# Side-chain choices for a minibinder against a plant O-methyltransferase dimerisation domain

A lone tryptophan marks the binding site on this target, a plant O-methyltransferase dimerisation domain-containing protein. The site is mostly helical, mixing leucines and phenylalanines with charged side chains. All structures and binding effects described here are calculated, and none is measured.

Target sequence: MTEADRTYMHLMIFKILSSTKGRVSVKQIHKAIEPNMRISIRSLQRYLNGLVTWGLVAKDGETPQGFTLTATAKLLFLDLAKGIEH

Starting binder, 70 residues: MSKKEIKNVVGGTAIMAIVELVEELGGDYEKMRKKPEKYVRMSIRKAKRQLPNVSDEEFEEALKEFFKSL

The predicted pose of the binder on its target:
Amino acid sequence: MTEADRTYMHLMIFKILSSTKGRVSVKQIHKAIEPNMRISIRSLQRYLNGLVTWGLVAKDGETPQGFTLTATAKLLFLDLAKGIEH
Amino acid sequence: MSKKEIKNVVGGTAIMAIVELVEELGGDYEKMRKKPEKYVRMSIRKAKRQLPNVSDEEFEEALKEFFKSL
Repeated sequence: MTEADRTYMHLMIFKILSSTKGRVSVKQIHKAIEPNMRISIRSLQRYLNGLVTWGLVAKDGETPQGFTLTATAKLLFLDLAKGIEH
Repeated sequence: MSKKEIKNVVGGTAIMAIVELVEELGGDYEKMRKKPEKYVRMSIRKAKRQLPNVSDEEFEEALKEFFKSL
């Protein structure tokens, strides 16, 4: 997987999670990514689980598994937005 | 190159830079939140490798717009 592909994948994961009020499944994220980038659902799930390990994404343990942004991730984005502004 | 493509690349590299730095710092978010300029520079550097003809000012504006849209 190329650096451009990883860049696009991370963009789409975070945009979808930030714009959706409820939980989001891996299939919903995959459907959004698929038109512009080839990735298996299995690989996408591995990346999502990695983000969970680092506390940027939370999973709810339901079937199908739901994913959301953590409060930590939202605060970090806010802090970065402040740094861009000065 | 379109404004939309620039925003997508900049947004994606910003997210990648955040993830990479979190991994580097072992999840120490307090250290990360104290150095926002480092993440901005990392993000712009990564974006320039993909879009070398875009100015630093254009990247900074796109990055600002990206985080406002989240």

Each mutant carries one binder substitution and is compared with the baseline, the best design up to that point.

## 1. What does p.Leu70Lys do at the binder's C-terminus?

Prediction: Computed binding goes down, and Leu70 stays. The leucine rests against target Phe77, whereas the lysine mutant cannot be placed reliably. Losing a hydrophobic contact is a plausible cause, though there are no dependable new contacts to examine.

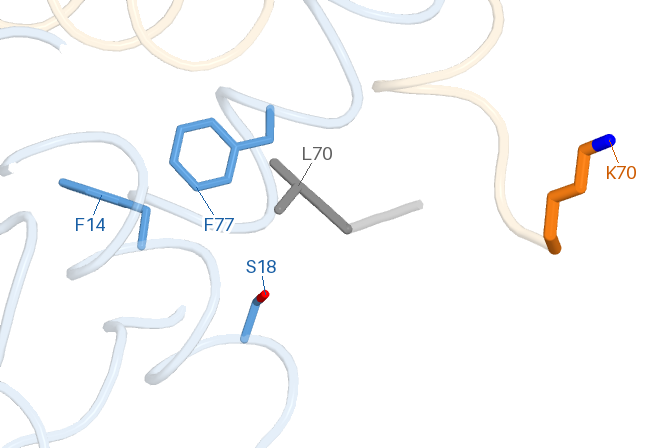
The p.Leu70Lys mutant is laid onto the earlier pose, with the old side chain gray, the new one orange, and target Phe14, Ser18 and Phe77 blue. The close-ups each come from a single predicted structure, whose polar contacts are dashed; only those that persist from model to model count as bonds in the text.

## 2. How does p.Tyr29Ile fare in helix 2?

Prediction: Predicted affinity rises sharply, making this mutant the baseline. Tyrosine touches target Thr72 and Leu76 and hydrogen-bonds to the backbone of Trp54. Isoleucine gives up that bond, keeps the other contacts and adds target Leu56. An aliphatic side chain seems to fit between these leucines better than a polar-tipped ring.

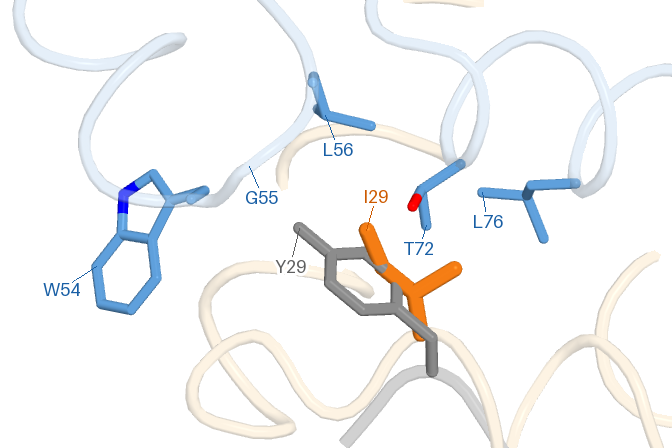
The p.Tyr29Ile substitution is shown with target Trp54, Leu56, Thr72 and Leu76.

## 3. What follows from p.Gly12Ser in helix 1?

Prediction: The calculation disfavors it, so Gly12 remains. Glycine only grazes target Thr7, His10 and Leu11, while serine presses against Thr7 and Leu11. The added hydroxyl may crowd this close approach, or become partly buried without a hydrogen-bond partner.

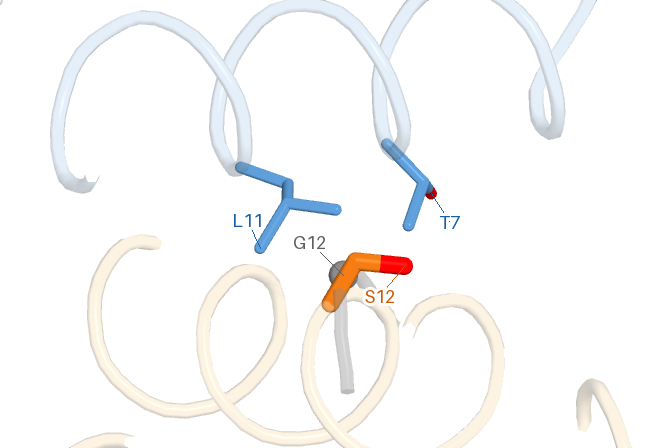
Target Thr7 and Leu11 appear beside p.Gly12Ser.

## 4. Does p.Met1Gln matter at the N-terminus?

Prediction: Computed binding goes up, and Gln1 joins the baseline. Neither methionine nor glutamine makes lasting contact with the target, so the contacts do not explain the gain.

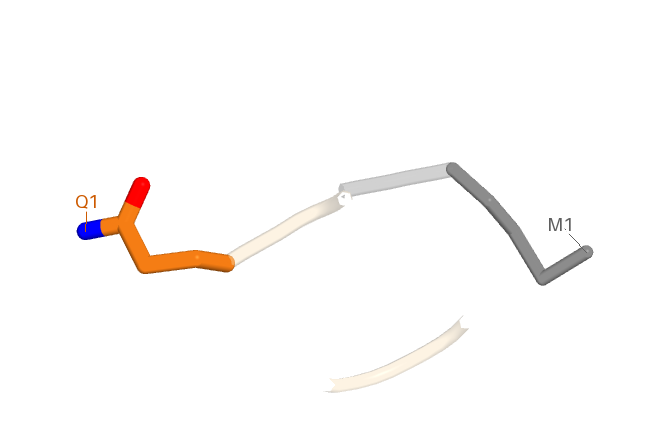
For p.Met1Gln, the old binder is laid onto the new pose, with no target residue near enough to draw.

## 5. What is the effect of p.Arg33Lys in helix 2?

Prediction: Predicted affinity falls steeply, and Arg33 is retained. Arginine lies against target Leu75 and Leu76 and forms a salt bridge with Asp79. Lysine meets only target Thr72, and the contacts of binder helix 1 shift as well. Positive charge alone appears insufficient: arginine's reach and broad guanidinium group probably let it serve both the leucines and the aspartate.

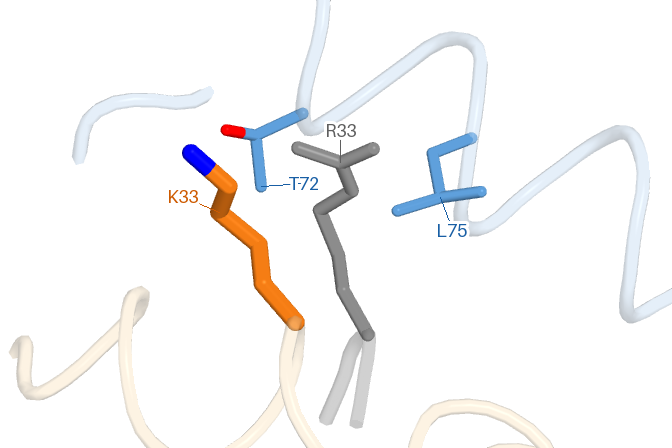
The p.Arg33Lys substitution appears with target Thr72 and Leu75, the old binder laid onto the new pose.

## 6. How does the interface respond to p.Phe67Arg in helix 4?

Prediction: This mutant is strongly disfavored by the calculation and is set aside. Phenylalanine covers a hydrophobic patch of target Phe77, Leu80, Ala81 and Ile84. Arginine keeps only Ala81 and brings its charge near target Lys82, while binder Arg33 loses its salt bridge. Lost packing and charge repulsion probably both contribute.

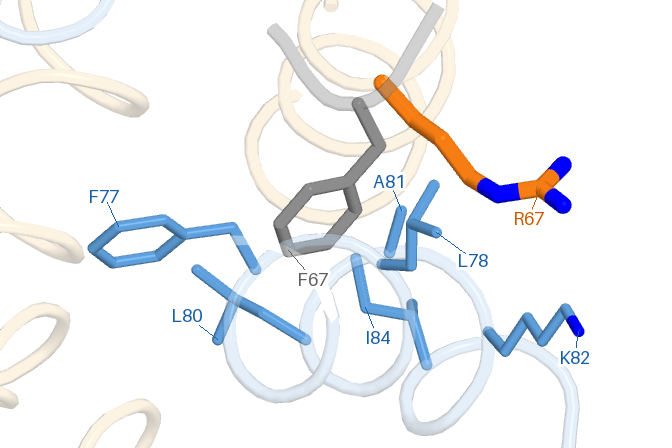
Target Phe77, Leu80, Ala81, Lys82 and Ile84 are drawn around p.Phe67Arg.

## 7. What happens with p.Lys64Ser in helix 4?

Prediction: Computed binding goes down a long way, so Lys64 stays. Both side chains touch target Ile84, which leaves the local contact a poor guide. Elsewhere some contacts form, but binder Val19, Arg33 and Pro36 lose their links to target Leu56, Asp79 and Leu80, respectively. The longer lysine may help seat the binder, and serine is also less suited to helices.

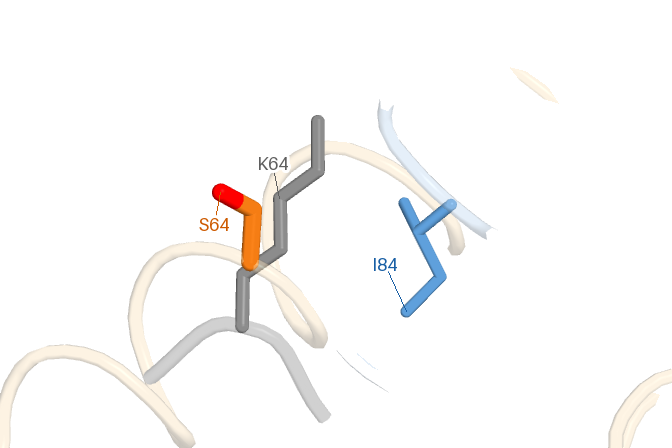
The p.Lys64Ser substitution is shown next to target Ile84.

## 8. Where does p.Leu70Glu leave the design?

Prediction: Predicted affinity falls markedly, and the baseline is unchanged. Leu70 now contacts target Ser18 and Phe77, but the glutamate mutant yields no trustworthy bound arrangement. With both charges disfavored, this terminal position seems to prefer a nonpolar side chain.

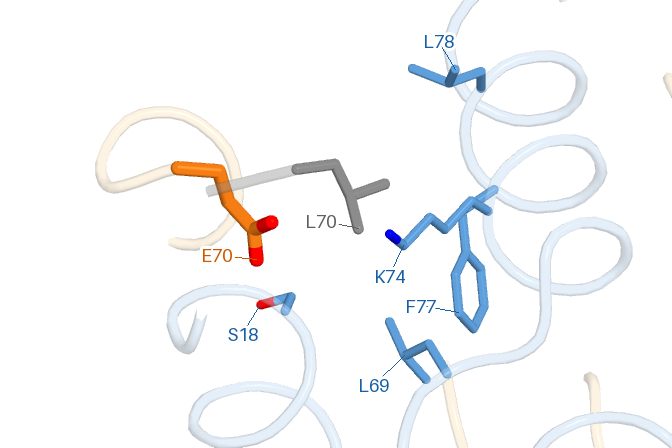
The p.Leu70Glu mutant is laid onto the earlier pose near target Ser18, Lys74, Phe77 and Leu78.

## 9. How does p.Phe67Val compare with the baseline?

Prediction: The calculation favors it, and Val67 is carried forward. Valine keeps target Phe77 and Ala81, gives up Leu80 and Ile84, and adds Leu78. Meanwhile binder Leu63 gains target Leu80 and Ala81, and binder Ile18 gains target Phe77. A smaller side chain that, unlike arginine, stays hydrophobic may let its neighbors settle onto the patch.

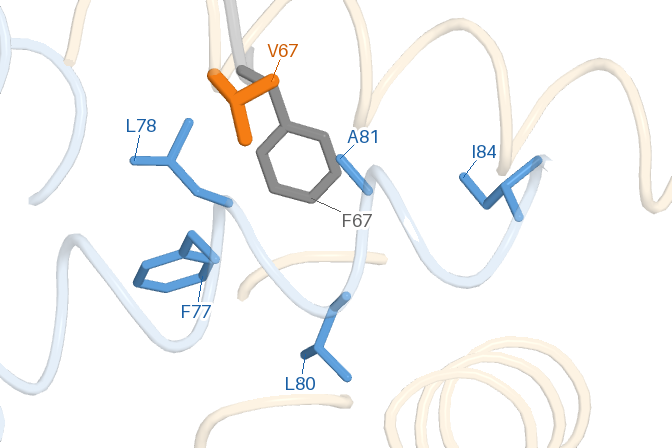
Target Phe77, Leu78, Leu80, Ala81 and Ile84 frame p.Phe67Val.

## 10. What does p.Val19Met do in helix 1?

Prediction: Computed binding goes down, leaving Val19 in place. Valine touches target His10, Phe14 and Leu56, and methionine adds Phe77 to these. However, binder Gln50, Leu63 and Phe66 lose contact with target Glu3, Ala81 and Ser18, respectively. The longer side chain may gain its local packing at the expense of the wider fit.

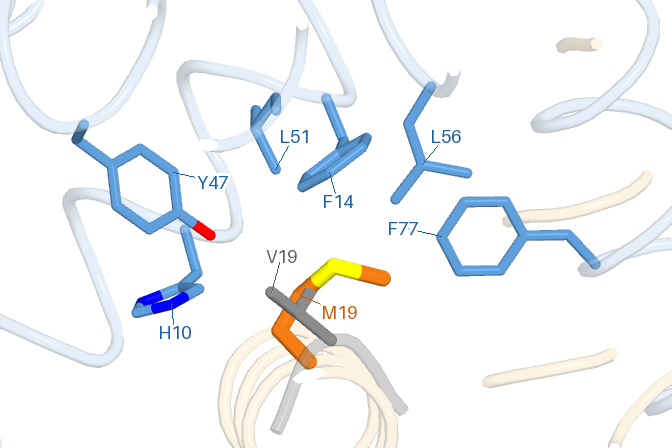
The p.Val19Met substitution is shown among target residues including His10, Phe14, Leu56 and Phe77.

## 11. Does p.Lys35Gln matter in the loop after helix 2?

Prediction: Predicted affinity holds about level, and the baseline keeps Lys35. Neither residue engages the target steadily, which may be why removing the charge has so little effect.

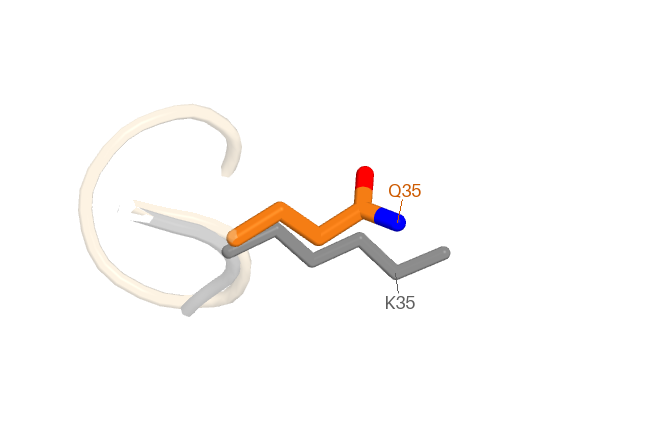
The p.Lys35Gln substitution is shown with no target residue within drawing distance.

## 12. How does p.Gln50Lys fare in helix 3?

Prediction: Computed binding is essentially unchanged, so Gln50 remains. Glutamine rests against target Glu3. Lysine forms a salt bridge with that glutamate but also approaches target Arg6, so attraction and repulsion may roughly cancel.

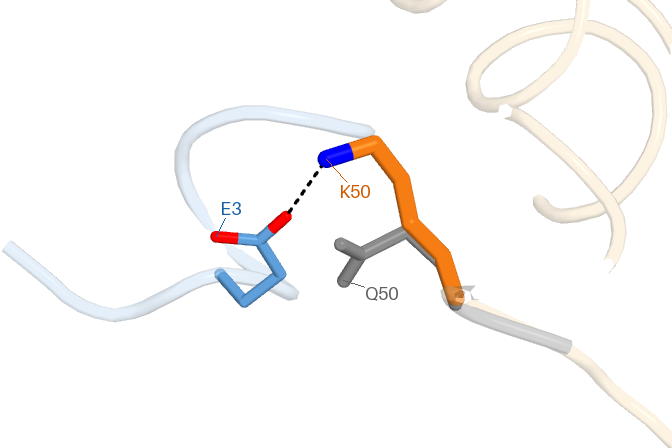
Target Glu3 is drawn beside p.Gln50Lys.

## 13. What follows from p.Glu23Val in helix 1?

Prediction: The calculation shows no clear preference, and Glu23 stays. Both glutamate and valine lean on target Trp54. The indole ring seems to accept contact from either side chain, with little regard for charge.

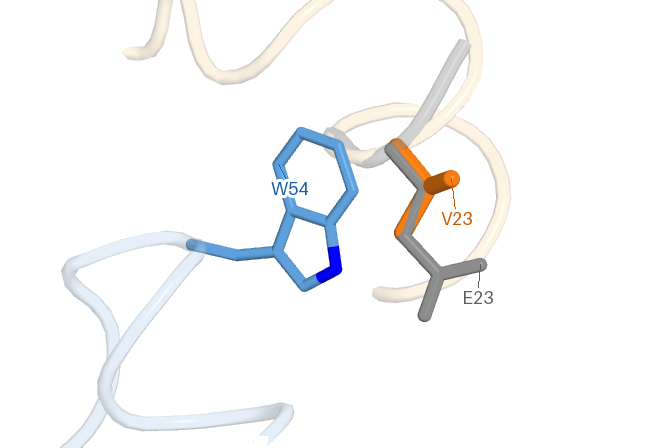
The p.Glu23Val substitution appears alongside target Trp54.

## 14. What is the effect of p.Ile29Ala in helix 2?

Prediction: Predicted affinity falls sharply, and Ile29 is retained. Isoleucine spans target Leu56, Thr72 and Leu76. Alanine keeps only Leu56 of these, although its backbone hydrogen-bonds to that of target Trp54. Among other shifts, binder Arg33 loses its salt bridge to target Asp79. A methyl group is probably too small here and, as with tyrosine, a bond to the target backbone does not appear to replace good aliphatic packing.

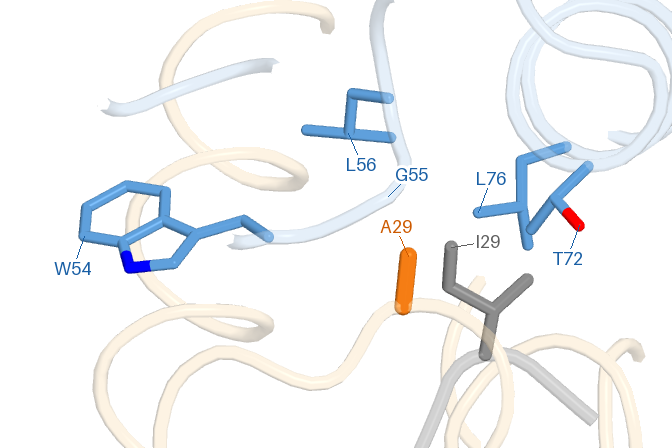
Target Trp54, Leu56, Thr72 and Leu76 are shown with p.Ile29Ala.

## 15. How does p.Ile29Leu compare at the same position?

Prediction: Computed binding stays about the same, and the baseline keeps Ile29. Leucine holds on to target Leu56 and Thr72 but not Leu76. Aliphatic bulk of this size seems to matter more than where the side chain branches.

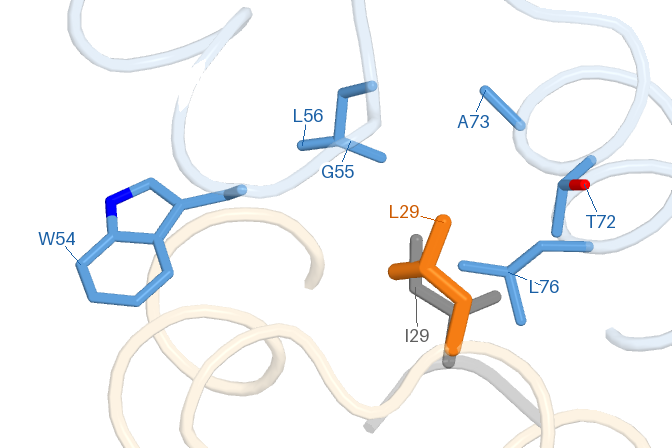
The p.Ile29Leu substitution is drawn with target Trp54, Leu56, Thr72, Ala73 and Leu76.

## 16. What happens with p.Gly11Met in helix 1?

Prediction: Predicted affinity rises, and Met11 enters the baseline. Glycine has no persistent target contact, whereas methionine reaches target Leu11 and Lys15. A close approach between the negative charges of binder Glu20 and target Glu3 also disappears. The added packing is a likely cause, and replacing glycine may also steady the helix.

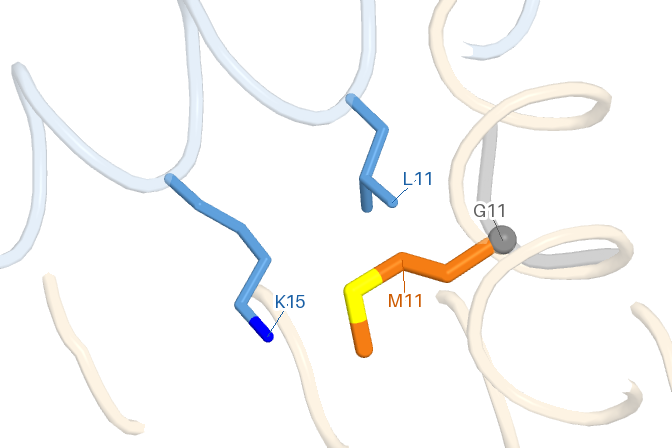
Target Leu11 and Lys15 appear beside p.Gly11Met.

## What this target wants from a binder

The best design overall is p.Met1Gln/p.Gly11Met/p.Tyr29Ile/p.Phe67Val. Its computed binding is far above that of the start, and its interface is modelled with confidence.

Final sequence: QSKKEIKNVVMGTAIMAIVELVEELGGDIEKMRKKPEKYVRMSIRKAKRQLPNVSDEEFEEALKEFVKSL

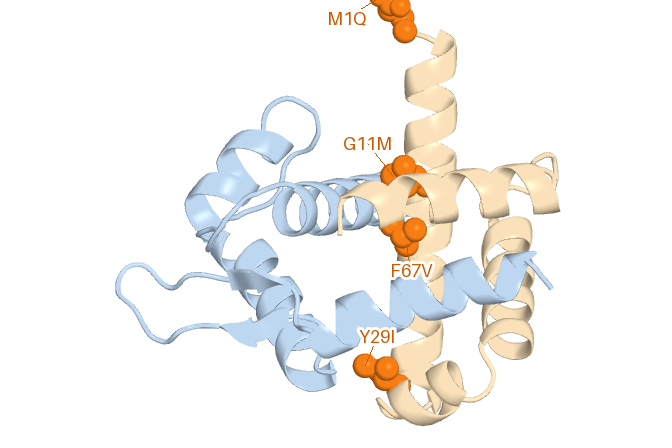
The whole final complex is shown with the target pale blue, the binder pale orange, and side chains that differ from the start as orange spheres.

The predictions favor a largely hydrophobic interface with carefully sized side chains. Binder position 29 does best with isoleucine or leucine against target Leu56 and Thr72. Position 67 prefers a compact valine near target Phe77, Leu78 and Ala81, and position 70 prefers leucine to either charge tried. In helix 1, the favored set is methionine at 11, reaching target Leu11 and Lys15, glycine at 12, and valine at 19, against target His10, Phe14 and Leu56.

Among the binder's polar residues, the calculation favors Arg33, paired with target Asp79, and Lys64, beside target Ile84. Gln1 is also favored, for no evident structural reason, while positions 23, 35 and 50 tolerate the substitutions tried.

The predictions argue against charged residues at binder position 70, arginine at 67, tyrosine or alanine at 29, lysine at 33, methionine at 19, and serine at 12 or 64. A new contact, hydrogen bond or salt bridge is best judged together with what the rest of the interface gives up.